Substitutions in a minibinder against a WbqC-like protein

The target is a WbqC-like protein from Cytophagales, possibly a single domain of it.

Target sequence: MQSILLDLHYLPSVAYFAAIYKADEISIASQGRFEKRTYLNRSTILTANGPLDLSVPVFGANKRIPIQEVKIDYHEKWMNNHWRAIQSAYGKSPFFDFYSEEFKAILYAESSHLFNLNKSLLTMCLKFLQIDTPVFWEENLDEKDKPDLTDMRGDIHPRKPISELSWFAPKPYQQIFGSNFVSNLNILDLLFCTGPEAIEVLKRSIVTLENK

Starting binder, the first lead: MSEKIRKRYLHVQAALILAQFYAPEAEKLLKRLDELKENGELTKEEIKKILKELKKNIEKYPKSLQKAIEEIEKQ

Here is the predicted structure of the unmutated complex.
């Protein structure tokens, strides 16, 4: 039985969902603090001009605010910027029309807090992927119910090469732009490009000791 | 299975995955579609039958999903 602890990322990457698929259950950390320049508020898509980072602006980014108290800064027009970037990058992808309206609805719901936005997007992505892995929210666990978890917080990080994940070998799929496959992008890259086959790509990306 | 049938299967599958959030009957259709695929029994006729059943609740679906379903029928 593998139980893992993950931070709650903004539109998490392919490796993040591969970890969830591999696990028997996950716990989502809610009692930590915000760290800038992490996947807590940042995600990467593939555009005609190459990879592009999308960052959700937040108040107090430098102050290590408790993650559940982090408020989104609506002074910036980040919702429009993110939507238009995703629409431009993926509008002609095979499955954009199937998934994009629910994503847009969550984005434009104007969540006040980063954690709630990320929770809604995680739930949406798990539904689209048909991943049945049980999800537990750390704030809802009693101390006696905290099992020994494999702590994977920080394992998937913008400054860490994906090759450091010994359990993950990215499997190429047809992307909209570029001649060379770009691994570990925002999960929407996988969903928009492969649709229901996305879960099989995740499965094939997992390295097992029996297959070495 | 032909590439044309495979493409239609994936589109119907995506539609059913989304439809189940609006009409729980879609879950049974998704399971039936998956069974037909696994048993090697997936045909153009069986896909059409599933699509007909999916459409019975079409007014419960978002407009983008309604349009996607209509595009599948044109295939």
């Amino acid at each position: 039985m593998q139980s893992i602890l993950l931070d709650l990322h903004y539109l998490p990457s392919v490796a993040y969902f591969a970890a969830i698929y591999k696990a028997d259950e996950i716990s989502i950390a809610s009692q930590g603090r915000f760290e800038k320049r992490t996947y807590l508020n940042r995600s990467t898509i593939l555009t005609a001009n190459g990879p592009l980072d999308l960052s959700v602006p937040v108040f107090g980014a430098n102050k290590r605010i408790p993650i559940q108290e982090v408020k989104i800064d609506y002074h910036e027009k980040w919702m429009n910027n993110h939507w238009r970037a995703i629409q431009s990058a993926y509008g002609k992808s095979p499955f954009f029309d199937f998934y994009s309206e629910e994503f847009k609805a969550i984005l434009y719901a104007e969540s006040s807090h980063l954690f709630n936005l990320n929770k809604s997007l995680l739930t949406m992505c798990l539904k689209f992927l048909q991943i049945d892995t049980p999800v537990f929210w750390e704030e809802n666990l009693d101390e006696k119910d905290k099992p020994d978890l494999t702590d994977m917080r920080g394992d998937i990080h913008p400054r860490k090469p994906i090759s450091e994940l010994s359990w993950f070998a990215p499997k190429p799929y047809q992307q909209i732009f570029g001649s060379n496959f770009v691994s570990n992008l925002n999960i929407l890259d996988l969903l928009f490009c492969t649709g229901p086959e996305a879960i099989e790509v995740l499965k094939r990306s997992i390295v097992t000791l029996e297959n070495k | 299975m032909s590439e044309k049938i495979r493409k239609r299967y994936l589109h119907v599958q995506a539609a059913l995955i989304l439809a189940q959030f609006y009409a729980p009957e879609a879950e049974k259709l998704l399971k039936r579609l998956d069974e037909l695929k696994e048993n090697g029994e997936l045909t153009k006729e069986e896909i059409k039958k599933i699509l007909k059943e999916l459409k019975k609740n079409i007014e419960k679906y978002p407009k983008s999903l309604q349009k996607a379903i209509e595009e599948i029928e044109k295939q």

Every structure and binding outcome here comes from computation rather than experiment.

1. Q: With binder Ala14 changed to Ser, is binding to the target tightened or loosened? A: Greatly loosened, the prediction says. Ala14, on the first helix, lies against target Phe95, Phe98 and Pro196, whereas the Ser variant cannot be placed reliably on the target. A hydroxyl is probably costly to bury among these nonpolar rings. The starting design remains the current lead.

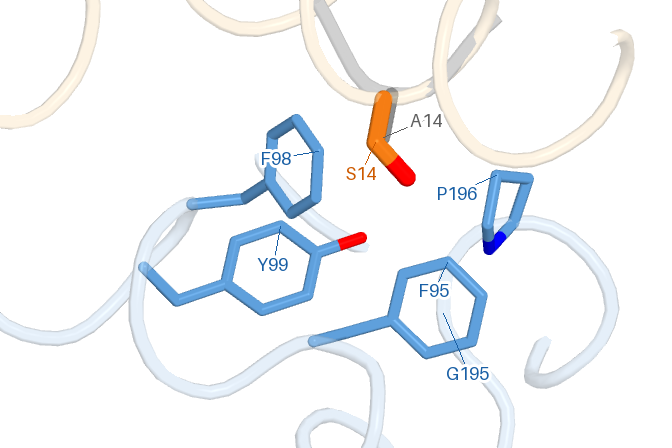
Binder Ala14 to Ser, with the old side chain gray, the new one orange, and target residues, including Phe95, Phe98 and Pro196, blue. Throughout, dashed lines are the polar contacts of just the one model drawn; the discussion ignores those that don't recur across predictions.

2. Q: Say we put Leu18 to Thr and Leu30 to Gln into the binder. Gain, loss, or no real change? A: A large predicted loss, so neither is kept. Leu18, on the first helix, meets target Phe98, Tyr99 and Phe128, while Leu30, on the second, only grazes target Gln130. No convincing complex emerges for the variant. Polar Thr may suit that aromatic patch poorly, though this round cannot separate the substitutions.

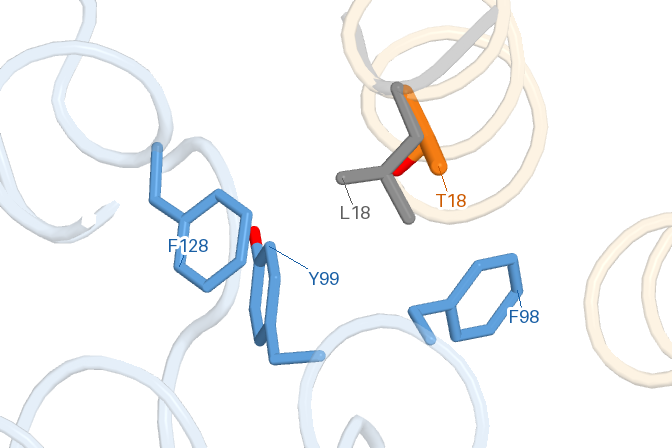
Binder Leu18 to Thr, overlaid on the earlier pose, with target Phe98, Tyr99 and Phe128.

3. Q: Would the Leu10 to Met variant bind more weakly than the current lead, or more strongly? A: More weakly, by prediction, and Leu stays. Binder Leu10, on the first helix, rests against target Glu197. Met keeps that contact and also reaches target Phe95, so the contacts do not explain the decline.

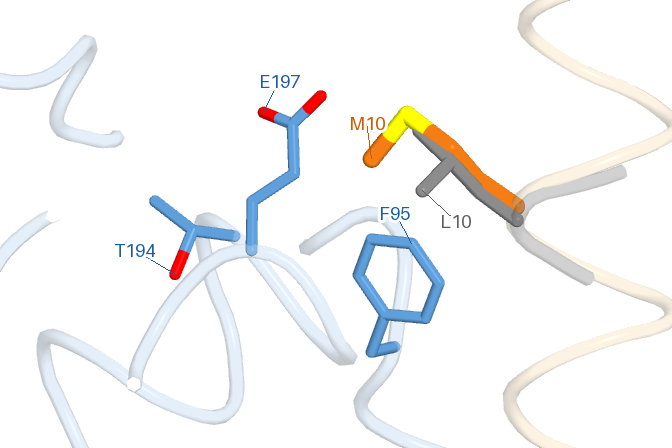
Binder Leu10 to Met, with target Phe95, Thr194 and Glu197.

4. Q: Should we worry that Ala15 to Asn with Leu18 to Met might harm binding? A: Yes, binding is predicted to worsen sharply, and both are dropped. In the current lead, both first-helix residues touch target Phe98; the variant has no dependable docked arrangement. The larger, polar Asn may crowd that ring, or flexible Met may fit the aromatic patch less well than Leu.

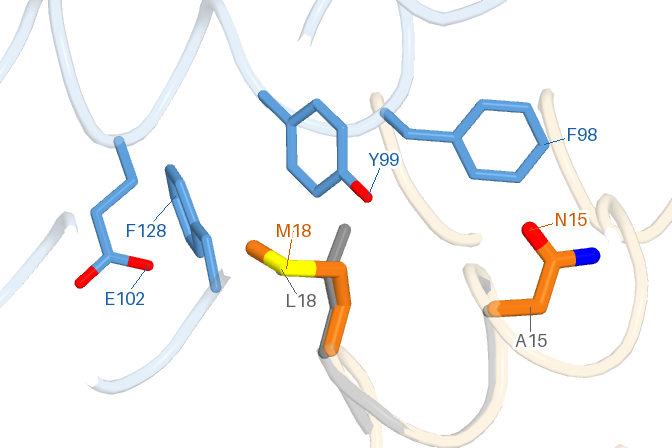
Binder Leu18 to Met and Ala15 to Asn, overlaid on the earlier pose, with target Phe98, Tyr99, Glu102 and Phe128.

5. Q: Does a binder carrying Leu10 to Val, Ala14 to Gly, Ile17 to Phe and Leu18 to Tyr hold the target more tightly than the current lead? A: No, modelled binding is far weaker, and the lead stands. All four line the first helix's binding face, where Ile17 meets target Gln130 and Pro196. The variant's placement is uncertain. Shrinking two side chains while enlarging two others plausibly spoils the shape match.

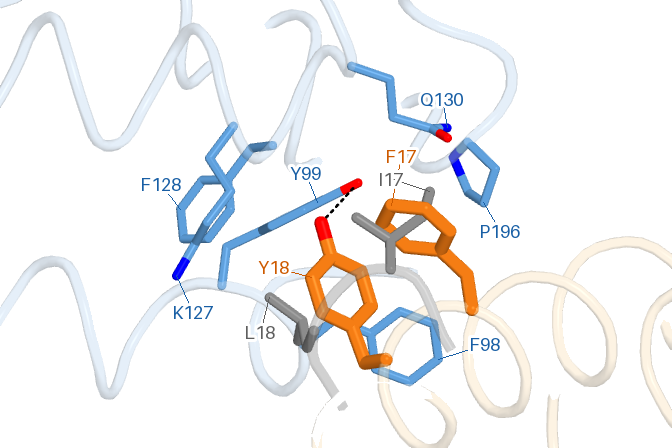
Binder Leu18 to Tyr and Ile17 to Phe, with target Phe98, Tyr99, Phe128, Gln130 and Pro196.

6. Q: Should Arg6 to Lys with Ser64 to Gln be considered a gain-of-binding variant? A: No, it is predicted to lose heavily and is set aside. On the binder's first helix, Lys preserves Arg6's salt bridge to target Glu197. On the fourth, Ser64 hydrogen bonds to target Glu101, and Gln extends the bonding to target Asp97 and Ser100. These contacts leave the loss unexplained, a reminder that extra hydrogen bonds need not help.

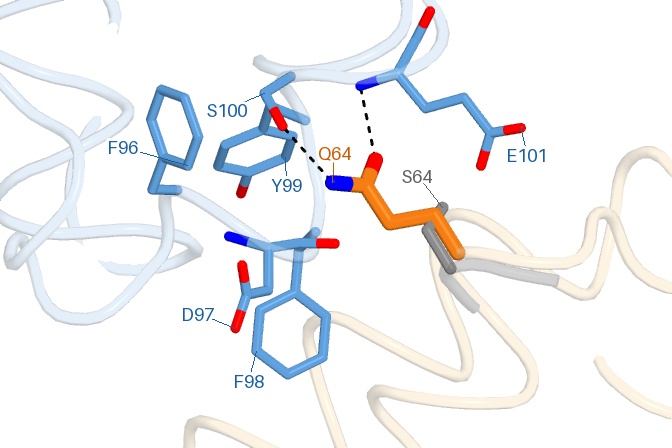
Binder Ser64 to Gln, with target Asp97, Ser100 and Glu101.

7. Q: With Leu18 to Met and Ser64 to Arg, is the binder's grip tightened or loosened? A: Much loosened, as computed, so the current lead stays. The pair alters both the aromatic packing around binder Leu18 and the polar contact with target Glu101, and no trustworthy bound structure results. Met18 also appears in round 4, which casts suspicion on it, but neither round tests it alone.

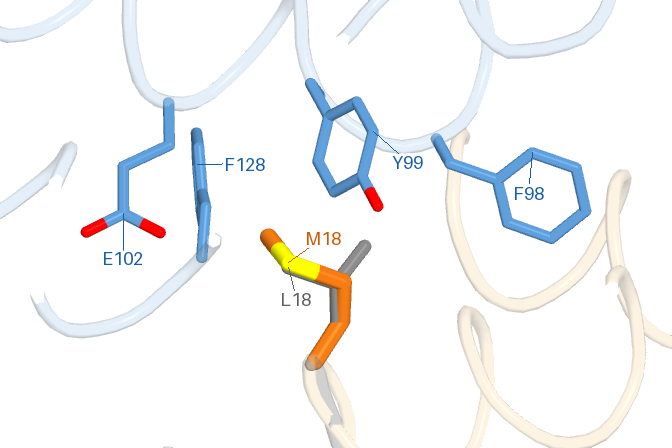
Binder Leu18 to Met, overlaid on the earlier pose, with target Phe98, Tyr99, Glu102 and Phe128.

8. Q: Say we build Gln13 to Asn, Phe21 to Tyr, Tyr22 to Phe and Ala68 to Gln into the binder. Gain, loss, or no real change? A: A large computed loss, and none is retained. On the first helix, Gln13 meets target Pro196, Phe21 meets target Lys127, and Tyr22 skims target Glu102. On the fourth, Ala68 sits against target Phe98. Polar Gln may be unwelcome beside that ring, but without a reliable model of this complex the cause stays open.

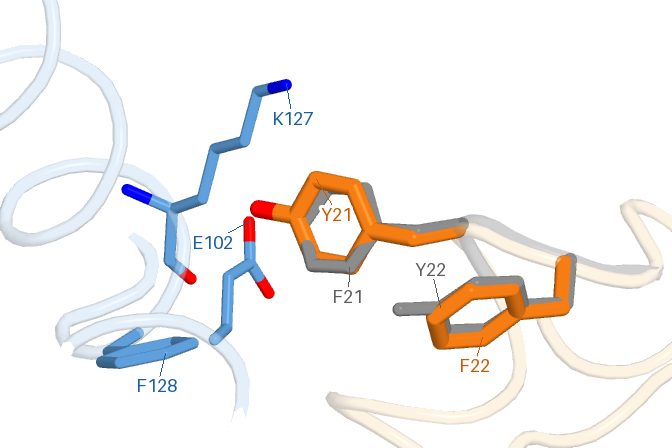
Binder Phe21 to Tyr and Tyr22 to Phe, overlaid on the earlier pose, with target Glu102, Lys127 and Phe128.

9. Q: Would the Ala15 to Gly variant bind more weakly than the current lead, or more strongly? A: More strongly, by prediction, and it becomes the current lead. Binder Ala15 presses on target Phe98, which Gly hardly reaches. The fourth helix, however, gains contacts: Leu65 with target Phe98, Ala68 with target Asp97, and a hydrogen bond from Ser64 to the Asp97 backbone. Although Gly usually destabilizes helices, removing this methyl may let the target settle closer to the fourth helix.

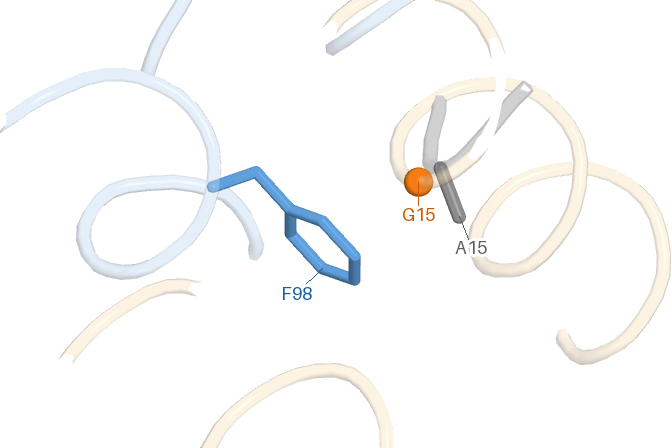
Binder Ala15 to Gly, with target Phe98.

10. Q: Is there reason to fear that Leu30 to Met with Ser64 to Asp might harm binding? A: Yes, binding is expected to weaken, and both are discarded. Binder position 30 only brushes target Gln130 either way. Asp64 still touches target Glu101 but loses Ser's hydrogen bonds to it and to target Asp97; an acid probably sits badly between two others. Elsewhere, binder His11 gains a hydrogen bond to the backbone of target Pro94, while binder Phe21 and Tyr22 lose contacts around target Glu102.

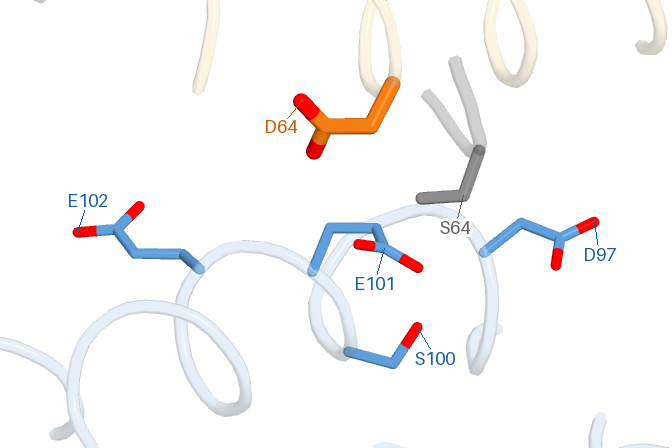
Binder Ser64 to Asp, with target Asp97, Ser100, Glu101 and Glu102.

11. Q: Does a binder carrying Ile5 to Val and Gln13 to Lys hold the target more tightly than the current lead? A: Yes, modelled binding is tighter, and both substitutions join Gly15 in the lead. Position 5, on the first helix, makes no lasting target contact before or after, and Lys13 lies against target Pro196 just as Gln did. The contacts reveal neither the reason nor which substitution matters.

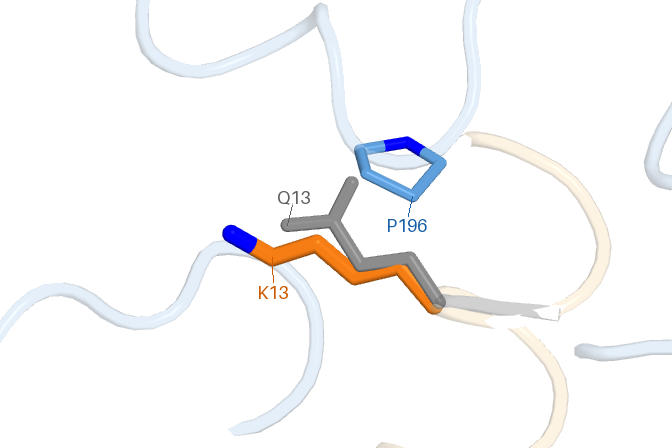
Binder Gln13 to Lys, with target Pro196.

12. Q: Should Lys13 to Arg count as a gain-of-binding substitution? A: No, predicted binding falls steeply, and Lys stays. Arg still meets target Pro196, and binder His11 gains a hydrogen bond to the backbone of target Pro94. However, binder Phe21 leaves target Glu102 and Phe128, and binder Tyr22 loses its hydrogen bond to Glu102. The bulkier Arg may shift the first helix, disturbing contacts two turns away.

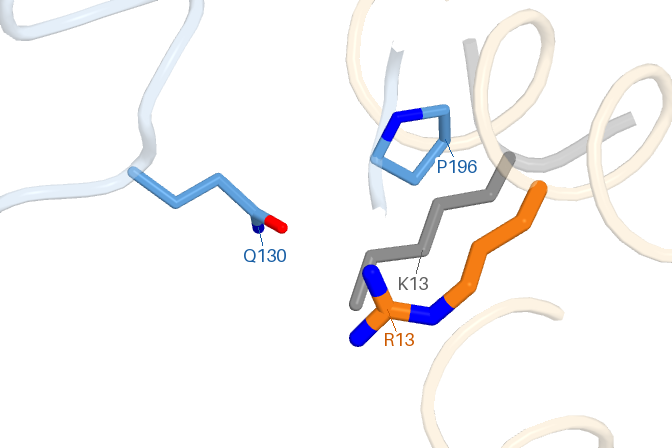
Binder Lys13 to Arg, with target Gln130 and Pro196.

13. Q: With Leu10 to Arg and Pro62 to Arg, is the binder's grip tightened or loosened? A: Greatly loosened in the prediction, so the current lead stands. Arg10 keeps Leu's contacts with target Phe95 and Glu197 and adds a salt bridge to the latter. In a binder loop, Pro62 rests on target Glu101, whereas Arg62 finds no stable partner, and binder Lys63 and Ser64 also lose contacts with Glu101. Removing rigid Pro may unsettle this loop enough to outweigh new contacts elsewhere, though Arg10 could share the blame.

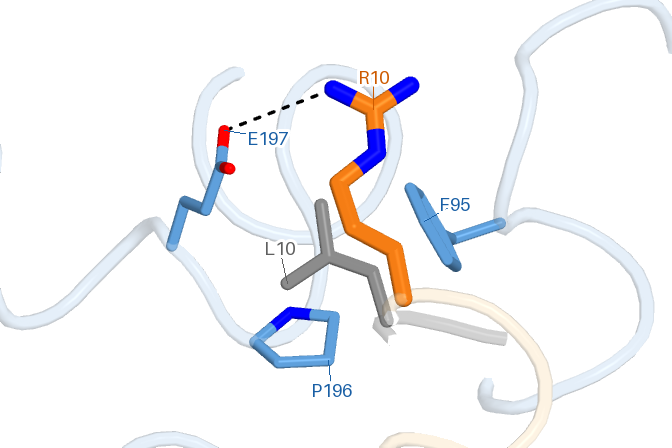
Binder Leu10 to Arg, with target Phe95, Pro196 and Glu197.

14. Q: Say we introduce Ser64 to Asp and Ile72 to Leu on the binder's fourth helix. Gain, loss, or no real change? A: A large predicted loss, and neither is kept. Leu72 touches target Phe98 as Ile did. Asp64 gives up the hydrogen bond to target Asp97 and, despite a backbone hydrogen bond to target Glu101, brings like charges together there. Binder Leu65, Lys67 and Ala68 lose contacts with target Asp97 or Phe98. Repulsion would fit both this result and round 10.

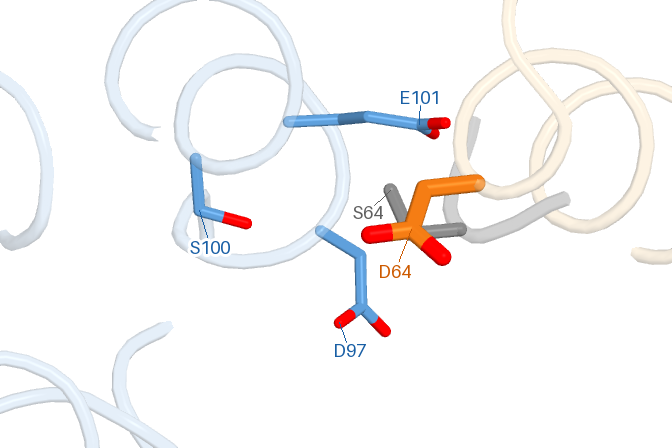
Binder Ser64 to Asp, with target Asp97, Ser100 and Glu101.

15. Q: Would a variant with Leu18 to Val, Phe21 to Leu, Ser64 to Arg and Gln75 to Leu bind more weakly than the current lead, or more strongly? A: More strongly, by prediction, and all four are carried forward. Arg64 trades Ser's hydrogen bond for salt bridges to target Asp97 and Glu101 and reaches target Phe96, although binder Lys63 and Lys67 lose their bonds to those acids. Val18 releases target Phe98 but keeps Tyr99, Glu102 and Phe128. Leu21 adds target Met124 to Phe's contacts, and position 75 stays free of steady contact. Charge pairing is a plausible contributor, but no substitution is isolated, and Arg64 also belongs to the losing pair in round 7.

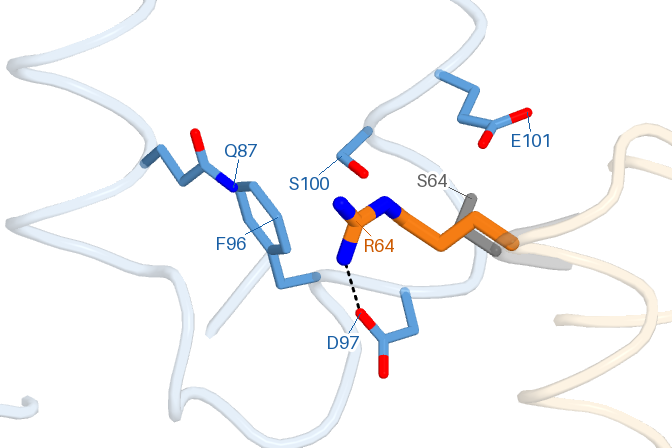
Binder Ser64 to Arg, with target Phe96, Asp97 and Glu101.

16. Q: Should we worry that Arg6 to Gln, Leu21 to Tyr, Leu30 to Ile and Ala68 to Met might harm binding? A: Yes, binding is predicted to worsen, and the current lead stays. Binder Gln6 replaces the salt bridge to target Glu197 with a hydrogen bond, and Tyr21 loses target Met124. Positions 30 and 68 keep their partners, while binder Val18, Pro62 and Arg64 lose some packing. The missing charge and a poorer fit may both contribute.

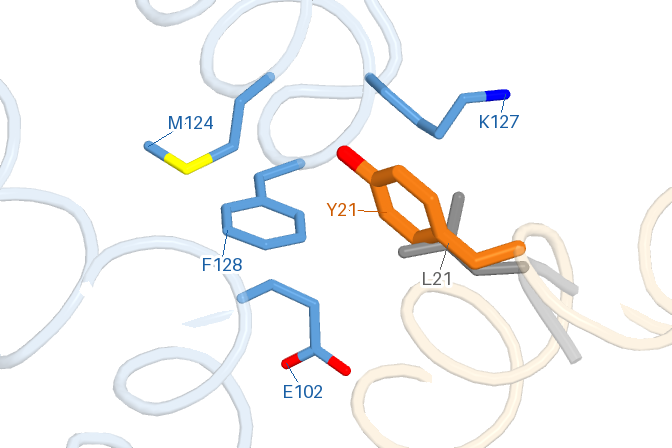
Binder Leu21 to Tyr, with target Glu102, Met124, Lys127 and Phe128.

The best design comes from round 15 and is predicted to bind far better than the start. It carries Ile5 to Val, Gln13 to Lys, Ala15 to Gly, Leu18 to Val, Phe21 to Leu, Ser64 to Arg and Gln75 to Leu.

Final sequence: MSEKVRKRYLHVKAGLIVAQLYAPEAEKLLKRLDELKENGELTKEEIKKILKELKKNIEKYPKRLQKAIEEIEKL

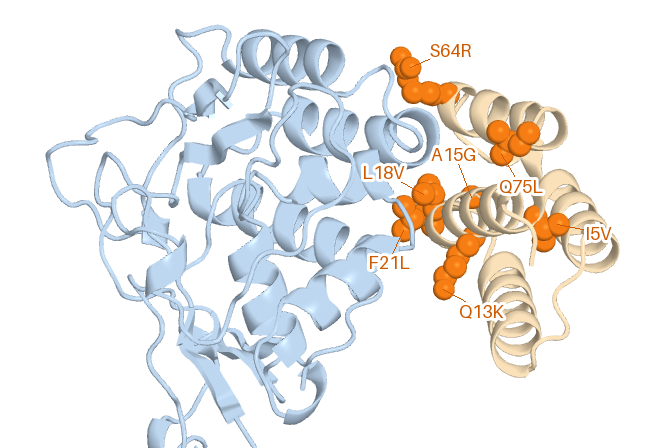
The final complex, with the target pale blue, the binder pale orange, and side chains that differ from the start as orange spheres.

The predictions favor a first helix that lays compact, nonpolar side chains across the target's rings: Leu10 and Ala14 at target Phe95, Ile17 at target Pro196, and Val18 and Leu21 around target Phe128. Binder Arg6 and Tyr22 flank this strip with polar bonds to target Glu197 and Glu102. Single substitutions favor Leu over Met at position 10, Lys over Arg at 13, Ala over Ser at 14, and Gly over Ala at 15.

Around target Phe98, the favored design places His11, Leu65, Ala68 and Ile72, with Gly15 apparently leaving room. Beside target Asp97 and Glu101, it keeps Pro62 and offers a positive Arg64. The predictions argue against Asp at 64, Thr, Met or Tyr at 18, and Tyr at 21, though each appears only alongside other substitutions.